# Side-chain swaps in a nanobody against a DnaA C-terminal domain protein

The nanobody covers a largely helical surface, mixing charged and nonpolar side chains, on a chromosomal replication initiator DnaA C-terminal domain-containing protein from Sphingomonadales. All structures and outcomes here are computed, and none is confirmed by experiment.

Target sequence: MLSGSRSHDHGRRKRRMRTLIPVEKLVDGASFMFGMLPEVITGRSRQARIFRARSSVALAARVAGYSYPQIGLQLGRDHKVIMNACDRAEEFYRKDPLFKRRCDMLIGMARNFQEAANDNDPAKENGSAAAGNECAAII

Starting nanobody: QVQLVESGGGLVQVGGSLRLSCVVSGSFSGLSRMGWYRQAPGKRREMVADILSPAFINYAGSVKGRFTISRDNAKKTSYLQMNNVKPEDTGVYYCRLDGRGDYWGQGTQVTVSS

Predicted complex (target, then binder):
Amino acid sequence: MLSGSRSHDHGRRKRRMRTLIPVEKLVDGASFMFGMLPEVITGRSRQARIFRARSSVALAARVAGYSYPQIGLQLGRDHKVIMNACDRAEEFYRKDPLFKRRCDMLIGMARNFQEAANDNDPAKENGSAAAGNECAAII
Amino acid sequence: QVQLVESGGGLVQVGGSLRLSCVVSGSFSGLSRMGWYRQAPGKRREMVADILSPAFINYAGSVKGRFTISRDNAKKTSYLQMNNVKPEDTGVYYCRLDGRGDYWGQGTQVTVSS
């Protein structure tokens, strides 16, 4: 009955892992945009404004390519909590223009970082060094 | 139990078009990511495109402007429209579903000939 094609099989192939923006950089971006210290965002408060900032980080990480369990490890939460945060963030994204703008900036940061980092793929020999830090000018 | 079945692969002329489909059977919940990856002989598997929603779509730089990913949640299907194909697009194309679990299809061969 367990016949599905599960990608986390134990005999994992040597495939190129795309470099993802560190979640701490997304937290730092949200810290700036929402006017909160990073530790407030990653902390345990359930206050609505703090939850909005935290959920923007969860959504941006999700869009960047993280799985729910991976985001949970980064934010110290169970993956089902992260799934809920992402669902709420998508609702905020549709209904709140300021939240949308803030999320779009975080998503843009991630895209720029990951494009720069992945252009350094040794197989391509593009000559770009560890240029993932060059996306910082967007903030 | 989740299974992914790719279709639409085959031989295509340089500059031509091809449409790949991936049908998901089983659970389909949350903000799931549907994606397409490809692997050429002797190369690592690489992301081509993925979609969380119409608002959140990513493309590899090498296919941006030429390929379009879309999804139909009612049919549990993702589509990869490949336009203006190039020889470097040759490879096995894999569908991926990333949600509660992480699942891959068996792959479909795309061969671009001159």
């Amino acid at each position: 009955m367990l016949s599905g094609s599960r990608s986390h099989d134990h005999g994992r192939r040597k495939r190129r892992m795309r470099t993802l923006i560190p979640v701490e950089k997304l937290v730092d971006g949200a810290s700036f945009m929402f006017g909160m210290l990073p530790e407030v965002i990653t902390g345990r408060s359930r206050q609505a404004r703090i939850f909005r900032a935290r959920s923007s980080v969860a959504l941006a990480a999700r869009v960047a390519g993280y799985s729910y369990p991976q985001i949970g490890l980064q934010l110290g939460r169970d993956h089902k909590v992260i799934m809920n945060a992402c669902d709420r963030a998508e609702e905020f994204y549709r209904k709140d223009p300021l939240f949308k703008r803030r999320c779009d900036m975080l998503i843009g940061m991630a895209r720029n970082f990951q494009e720069a980092a992945n252009d350094n793929d040794p197989a391509k020999e593009n000559g770009s060094a560890a240029a993932g830090n060059e996306c910082a000018a967007i903030i | 139990q989740v299974q992914l079945v790719e279709s639409g692969g085959g031989l295509v002329q340089v500059g031509g078009s091809l449409r790949l489909s991936c049908v998901v059977s089983g659970s389909f919940s949350g903000l799931s990511r549907m994606g397409w990856y490809r692997q050429a002989p002797g190369k690592r598997r690489e992301m081509v495109a993925d979609i969380l929603s119409p608002a959140f779509i990513n493309y590899a730089g090498s296919v941006k402007g030429r390929f379009t990913i879309s999804r139909d949640n009612a049919k549990k299907t993702s589509y990869l429209q490949m336009n203006n194909v190039k020889p470097e697009d040759t490879g096995v194309y894999y569908c991926r579903l990333d949600g509660r679990g992480d699942y891959w299809g068996q792959g479909t061969q795309v061969t671009v000939s001159s």

Numbering is sequential along each chain. Every swap is made in the binder, and each variant is compared with the parent, the best design up to that point.

## Leu31 to Arg, Arg33 to Gln, Leu52 to Gln

These swaps probably leave the nanobody binding more tightly. In CDR1, Arg31 adds a salt bridge to target Asp87 and rests against target Met83, while Gln33 keeps a hydrogen bond to the backbone of target Arg62 without placing a like charge beside it. In CDR2, Gln52 forms hydrogen bonds with target Arg62 and Tyr68, which leucine's side chain cannot. The binder shifts, adding contacts with target Glu90 and Arg111. Better polar matching is a plausible cause, though no swap is isolated. All three carry forward.

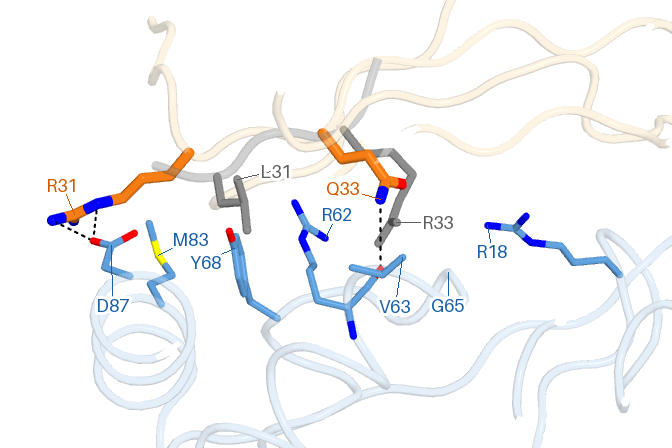
Leu31 to Arg and Arg33 to Gln, with old side chains gray, new ones orange, and target residues including Arg62, Tyr68, Met83 and Asp87 blue. These views use one predicted model apiece and draw its polar contacts as dashes; some don't hold up in repeat predictions, and the text doesn't count them.

## Arg31 to Ser, Asn58 to Pro, Arg100 to Tyr

This combination is predicted to render the binder far less potent at binding. The variant cannot be placed reliably, so only the parent's contacts offer clues. Serine cannot keep the salt bridge to target Asp87, and proline lacks the amide of Asn58, which hydrogen-bonds to target Arg111 and the target Val63 backbone. These losses may outweigh any relief from removing Arg100's charge near target Lys80.

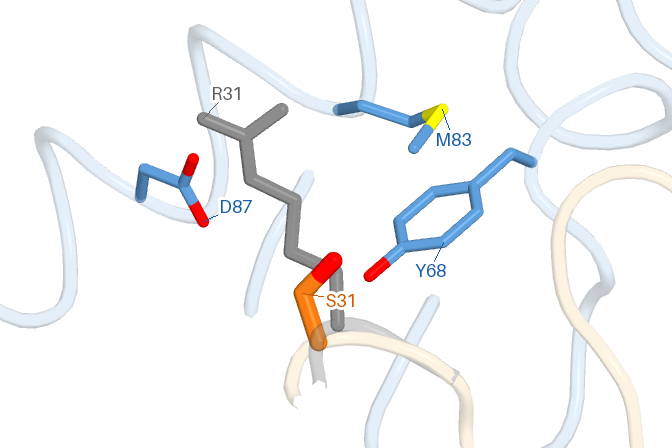
Arg31 to Ser, overlaid on the parent's pose, with target Tyr68, Met83 and Asp87.

## Asp50 to Thr, Phe56 to Val, Asn58 to Pro

The computed outcome for target engagement is a large loss, with no dependable binding geometry. In the parent, Asp50 pairs with target Arg18, and Phe56 lies among target Leu59, Val63, Glu90, Tyr93 and Ile107. Valine probably underfills this mostly nonpolar patch, while the other swaps remove polar anchors.

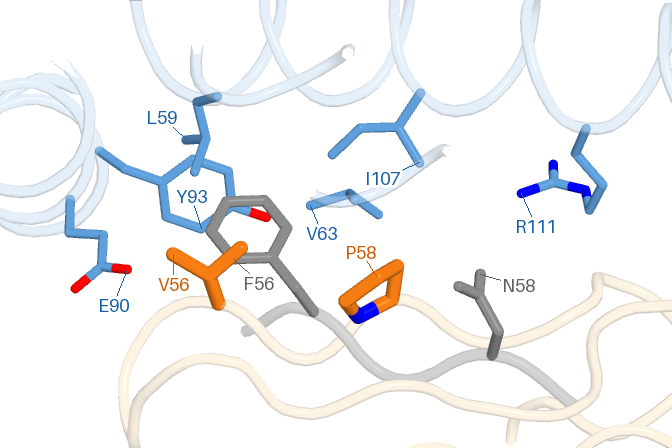
Phe56 to Val and Asn58 to Pro, with target Leu59, Val63, Tyr93, Ile107 and Arg111.

## Phe56 to Asp, Asn58 to Val

Aspartate at 56 with valine at 58: a far worse binder in prediction. No trustworthy complex emerges. Aspartate would put a charge into the nonpolar patch, near target Glu90, and valine cannot reproduce the side-chain hydrogen bonds of Asn58.

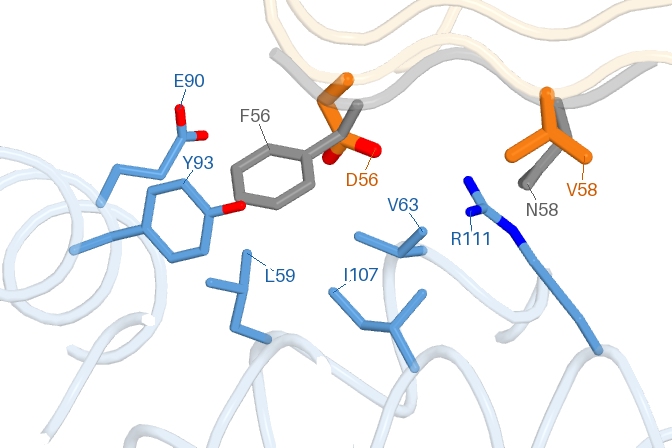
Phe56 to Asp and Asn58 to Val, overlaid on the parent's pose, with target Val63, Glu90, Tyr93 and Arg111.

## Arg31 to Glu, Ser53 to Arg, Asn58 to Asp

Once these swaps are introduced, the modelled interaction weakens sharply, and the binder's position becomes uncertain. Glu31 would face target Asp87 with a like charge. Arginine may be too bulky where Ser53 hydrogen-bonds to target Glu90, and the Asp58 side chain cannot donate a hydrogen bond to the target backbone.

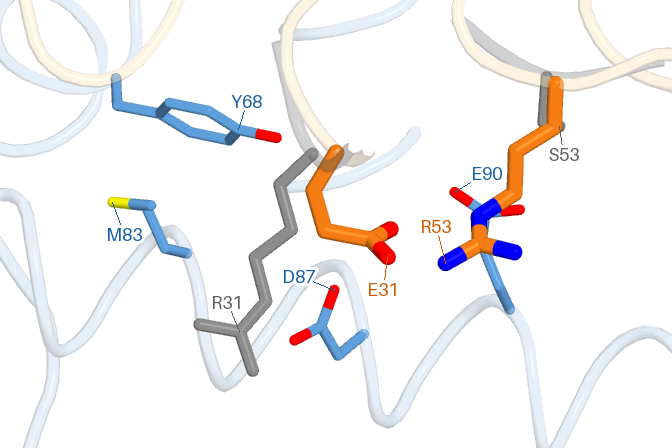
Arg31 to Glu and Ser53 to Arg, overlaid on the parent's pose, with target Tyr68, Met83, Asp87 and Glu90.

## Ala55 to Asp

Ala55 to Asp probably leaves the nanobody binding more tightly. Alanine at this CDR2 position only grazes target Tyr93, whereas aspartate settles against it as the binder shifts. The fuller contact may explain the gain, perhaps helped by the positive charge of nearby target Arg94. Asp55 carries forward.

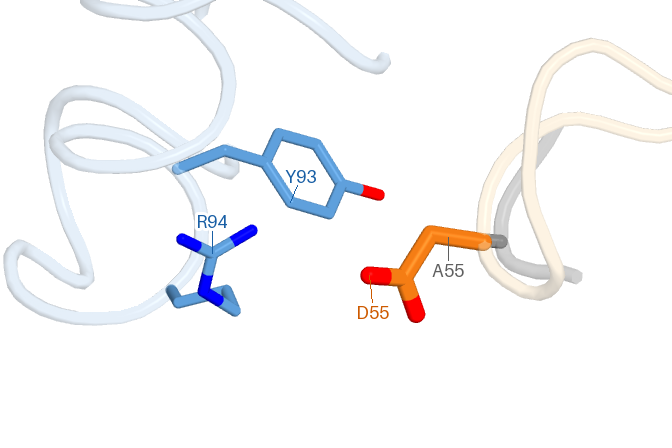
Ala55 to Asp, with target Tyr93 and Arg94.

## Asp50 to Ala, Gln52 to Lys, Gly99 to Leu

These swaps are expected to make the binder much less potent at binding. Ala50 gives up the salt bridge to target Arg18. Lys52 gains one with target Glu90 but loses glutamine's hydrogen bonds to target Arg62 and Tyr68, and Leu99 in CDR3 adds little contact. The repositioned binder also loses the Ser53 hydrogen bond and framework packing against target Met17. The new ion pair apparently cannot offset all this.

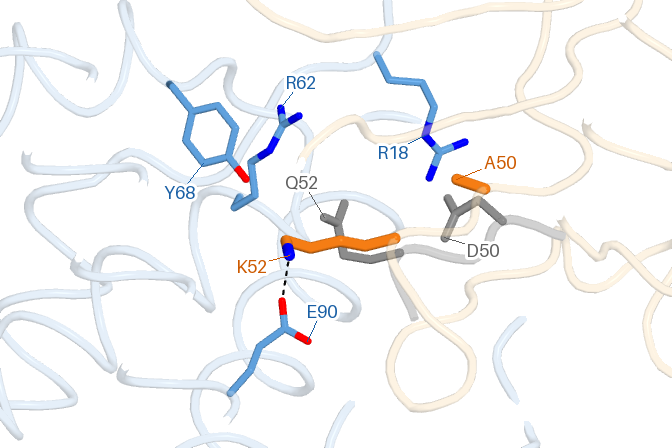
Gln52 to Lys and Asp50 to Ala, with target Arg18, Arg62, Tyr68 and Glu90.

## Arg31 to Lys, Gln33 to Glu, Asp50 to Glu

The predicted result for engagement is a large loss, without a reliable placement. Lys31 and Glu50 preserve charge but alter reach and shape, which may disturb the salt bridges to target Asp87 and Arg18. Glu33 adds a charge where glutamine only brushes target Arg18 and Arg62. The individual effects cannot be separated.

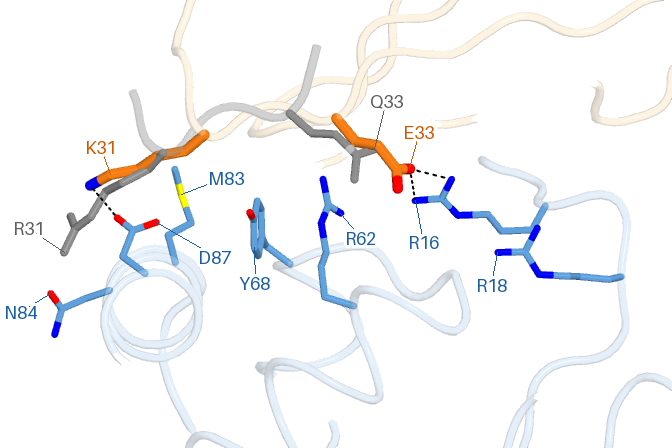
Arg31 to Lys and Gln33 to Glu, with target Arg18, Arg62, Tyr68, Met83 and Asp87.

## Arg100 to Met

Arg100 to Met: a worse binder, as modelled. The parent's CDR3 arginine has no lasting contact, whereas methionine lies against target Tyr68, Pro69, His79 and Met83. Binder Gly99 gains a backbone hydrogen bond to target Tyr68, and binder Arg31 loses one to target Arg62. The contacts do not readily explain the decline.

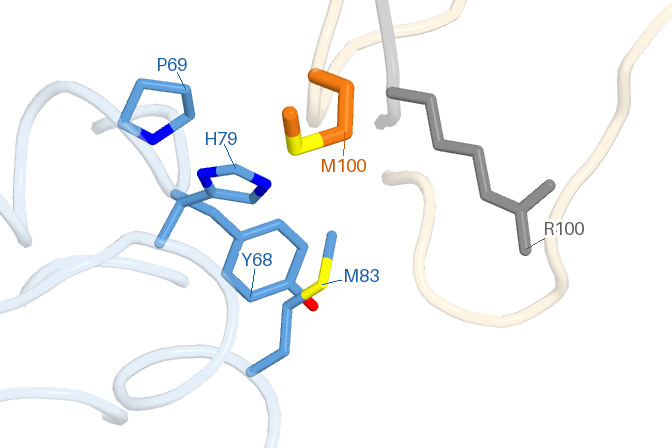
Arg100 to Met, with target Tyr68, Pro69, His79 and Met83.

## Arg31 to Trp, Asp55 to Leu, Tyr103 to Thr

With these swaps in place, the computed interaction weakens greatly and has no well-defined arrangement. Tryptophan cannot form the ion pair with target Asp87, and leucine replaces the aspartate favored beside target Tyr93. Binder Tyr103 has no consistent target contact, although an indirect effect is possible.

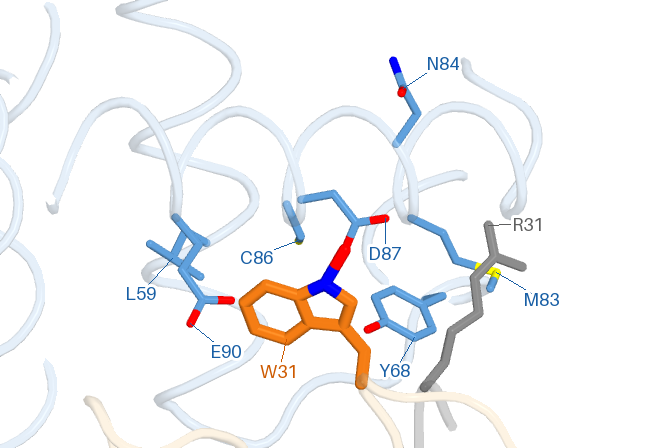
Arg31 to Trp, with target residues including Tyr68, Met83, Asp87 and Glu90.

## Phe56 to Trp, Arg96 to Lys

This pair probably leaves the nanobody binding far less tightly. Tryptophan meets the same target residues as phenylalanine, and neither side chain at CDR3 position 96 engages the target consistently. The binder moves, regaining the Gln33 hydrogen bond but losing those from Gln52 to target Tyr68 and from Ser53 to target Glu90. The larger ring may displace its neighbors, though Lys96 could contribute.

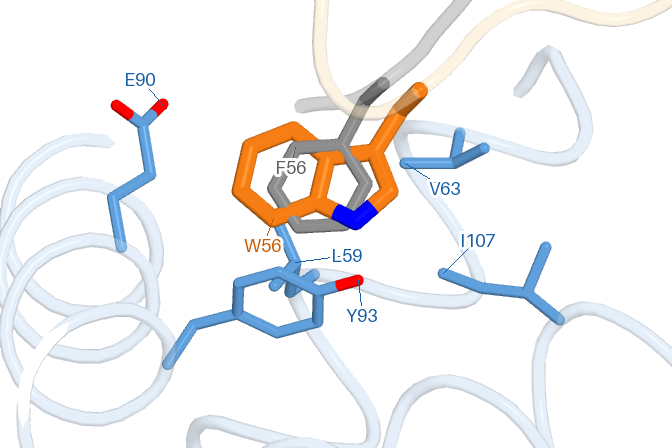
Phe56 to Trp, with target Leu59, Val63, Glu90, Tyr93 and Ile107.

## Arg96 to Ile, Asp98 to Ser

In prediction, these CDR3 swaps render the binder less potent at binding. Ser98 keeps a backbone hydrogen bond to target Arg62 but loses aspartate's salt bridge to it, and Ile96 only skims target Arg16. The missing ion pair may count for more than the new CDR3 contacts with target Tyr68 and His79.

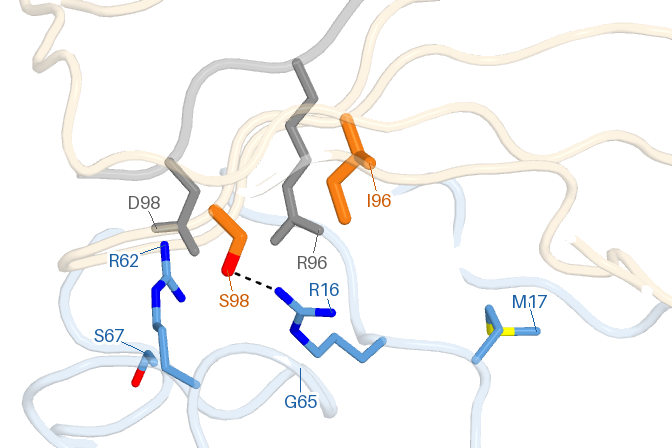
Asp98 to Ser and Arg96 to Ile, with target residues including Arg16, Met17 and Arg62.

## Asn58 to Arg

The modelled outcome of Asn58 to Arg is a large loss of engagement. Asparagine's hydrogen bonds to target Val63 and Arg111 give way to glancing contacts. Binder Asp55 gains a salt bridge to target Arg94, but the Asp50 and Arg44 salt bridges to target Arg18 and Asp121 disappear, as does the Ile57 backbone bond to target Arg111. A long cationic side chain probably fits poorly beside that arginine.

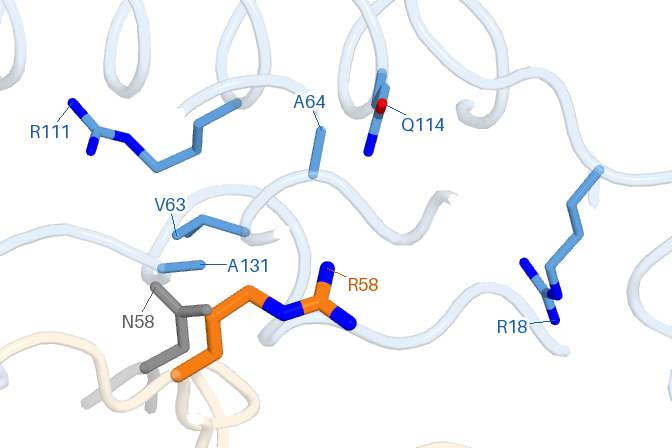
Asn58 to Arg, with target residues including Val63, Ala64, Arg111 and Gln114.

## Phe28 to Ile, Ser32 to Glu

Isoleucine at 28 with glutamate at 32: a better predicted binder. Before and after, position 28 has no persistent target contact and position 32 only grazes target Arg62. As the binder shifts, its Arg31 adds packing against target Asp87 and loses a backbone bond to target Arg62. Glutamate may suit the nearby positive charge, but the contacts leave the gain largely unexplained. Both CDR1 swaps carry forward.

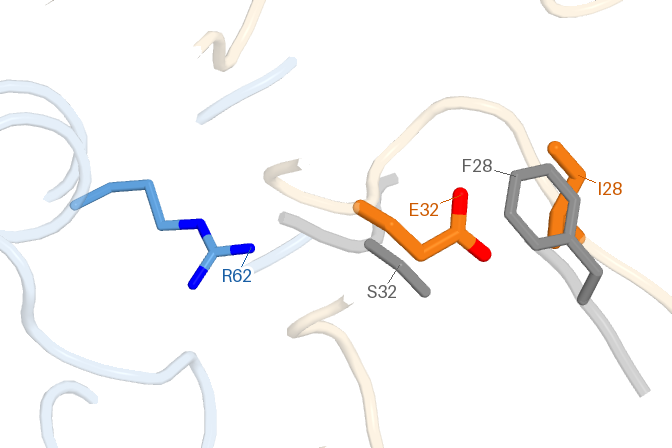
Ser32 to Glu and Phe28 to Ile, with target Arg62.

## Arg31 to Leu, Ser53 to Tyr

Once this pair is introduced, the predicted interaction weakens severely, and no convincing placement remains. Leucine forfeits the salt bridge to target Asp87, while tyrosine may crowd the site where Ser53 bonds to target Glu90. The starting design does dock with Leu31, so that reversion may not be the whole cause.

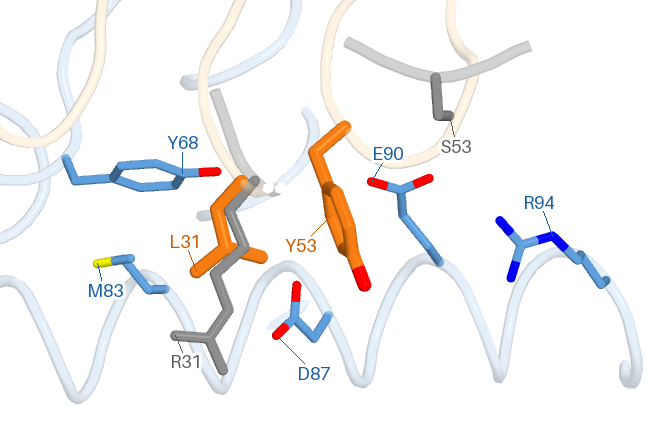
Arg31 to Leu and Ser53 to Tyr, overlaid on the parent's pose, with target Met83, Asp87, Glu90 and Arg94.

## The resulting design and the target's preferences

The best design carries Ile28, Arg31, Glu32, Gln33, Gln52 and Asp55. It is predicted to bind far better than the starting nanobody, with a confidently modelled interface.

Final nanobody: QVQLVESGGGLVQVGGSLRLSCVVSGSISGREQMGWYRQAPGKRREMVADIQSPDFINYAGSVKGRFTISRDNAKKTSYLQMNNVKPEDTGVYYCRLDGRGDYWGQGTQVTVSS

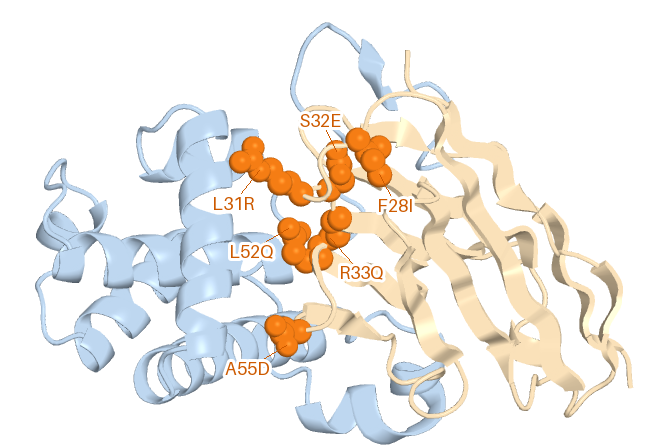
The whole final complex, with the target pale blue, the binder pale orange and side chains that differ from the start as orange spheres.

The predictions favor an interface built around CDR2, with Phe56 on the target's nonpolar patch and neutral hydrogen-bonding side chains nearby: Gln52, Ser53 and, most directly supported, Asn58. Around these they favor matched charges, pairing binder Arg31, Asp50, Asp55 and Asp98 with target Asp87, Arg18, Arg94 and Arg62, respectively. Neutral Gln33 avoids repelling target Arg62, and binder framework residues Tyr37, Arg45 and Trp104 cover target Met17.

The predictions disfavor replacing binder Arg31 or Asn58, resizing Phe56, enlarging Ser53 and removing the aspartates, although most of that evidence comes from combined swaps. They also disfavor Met100, where added nonpolar contact comes with weaker predicted binding.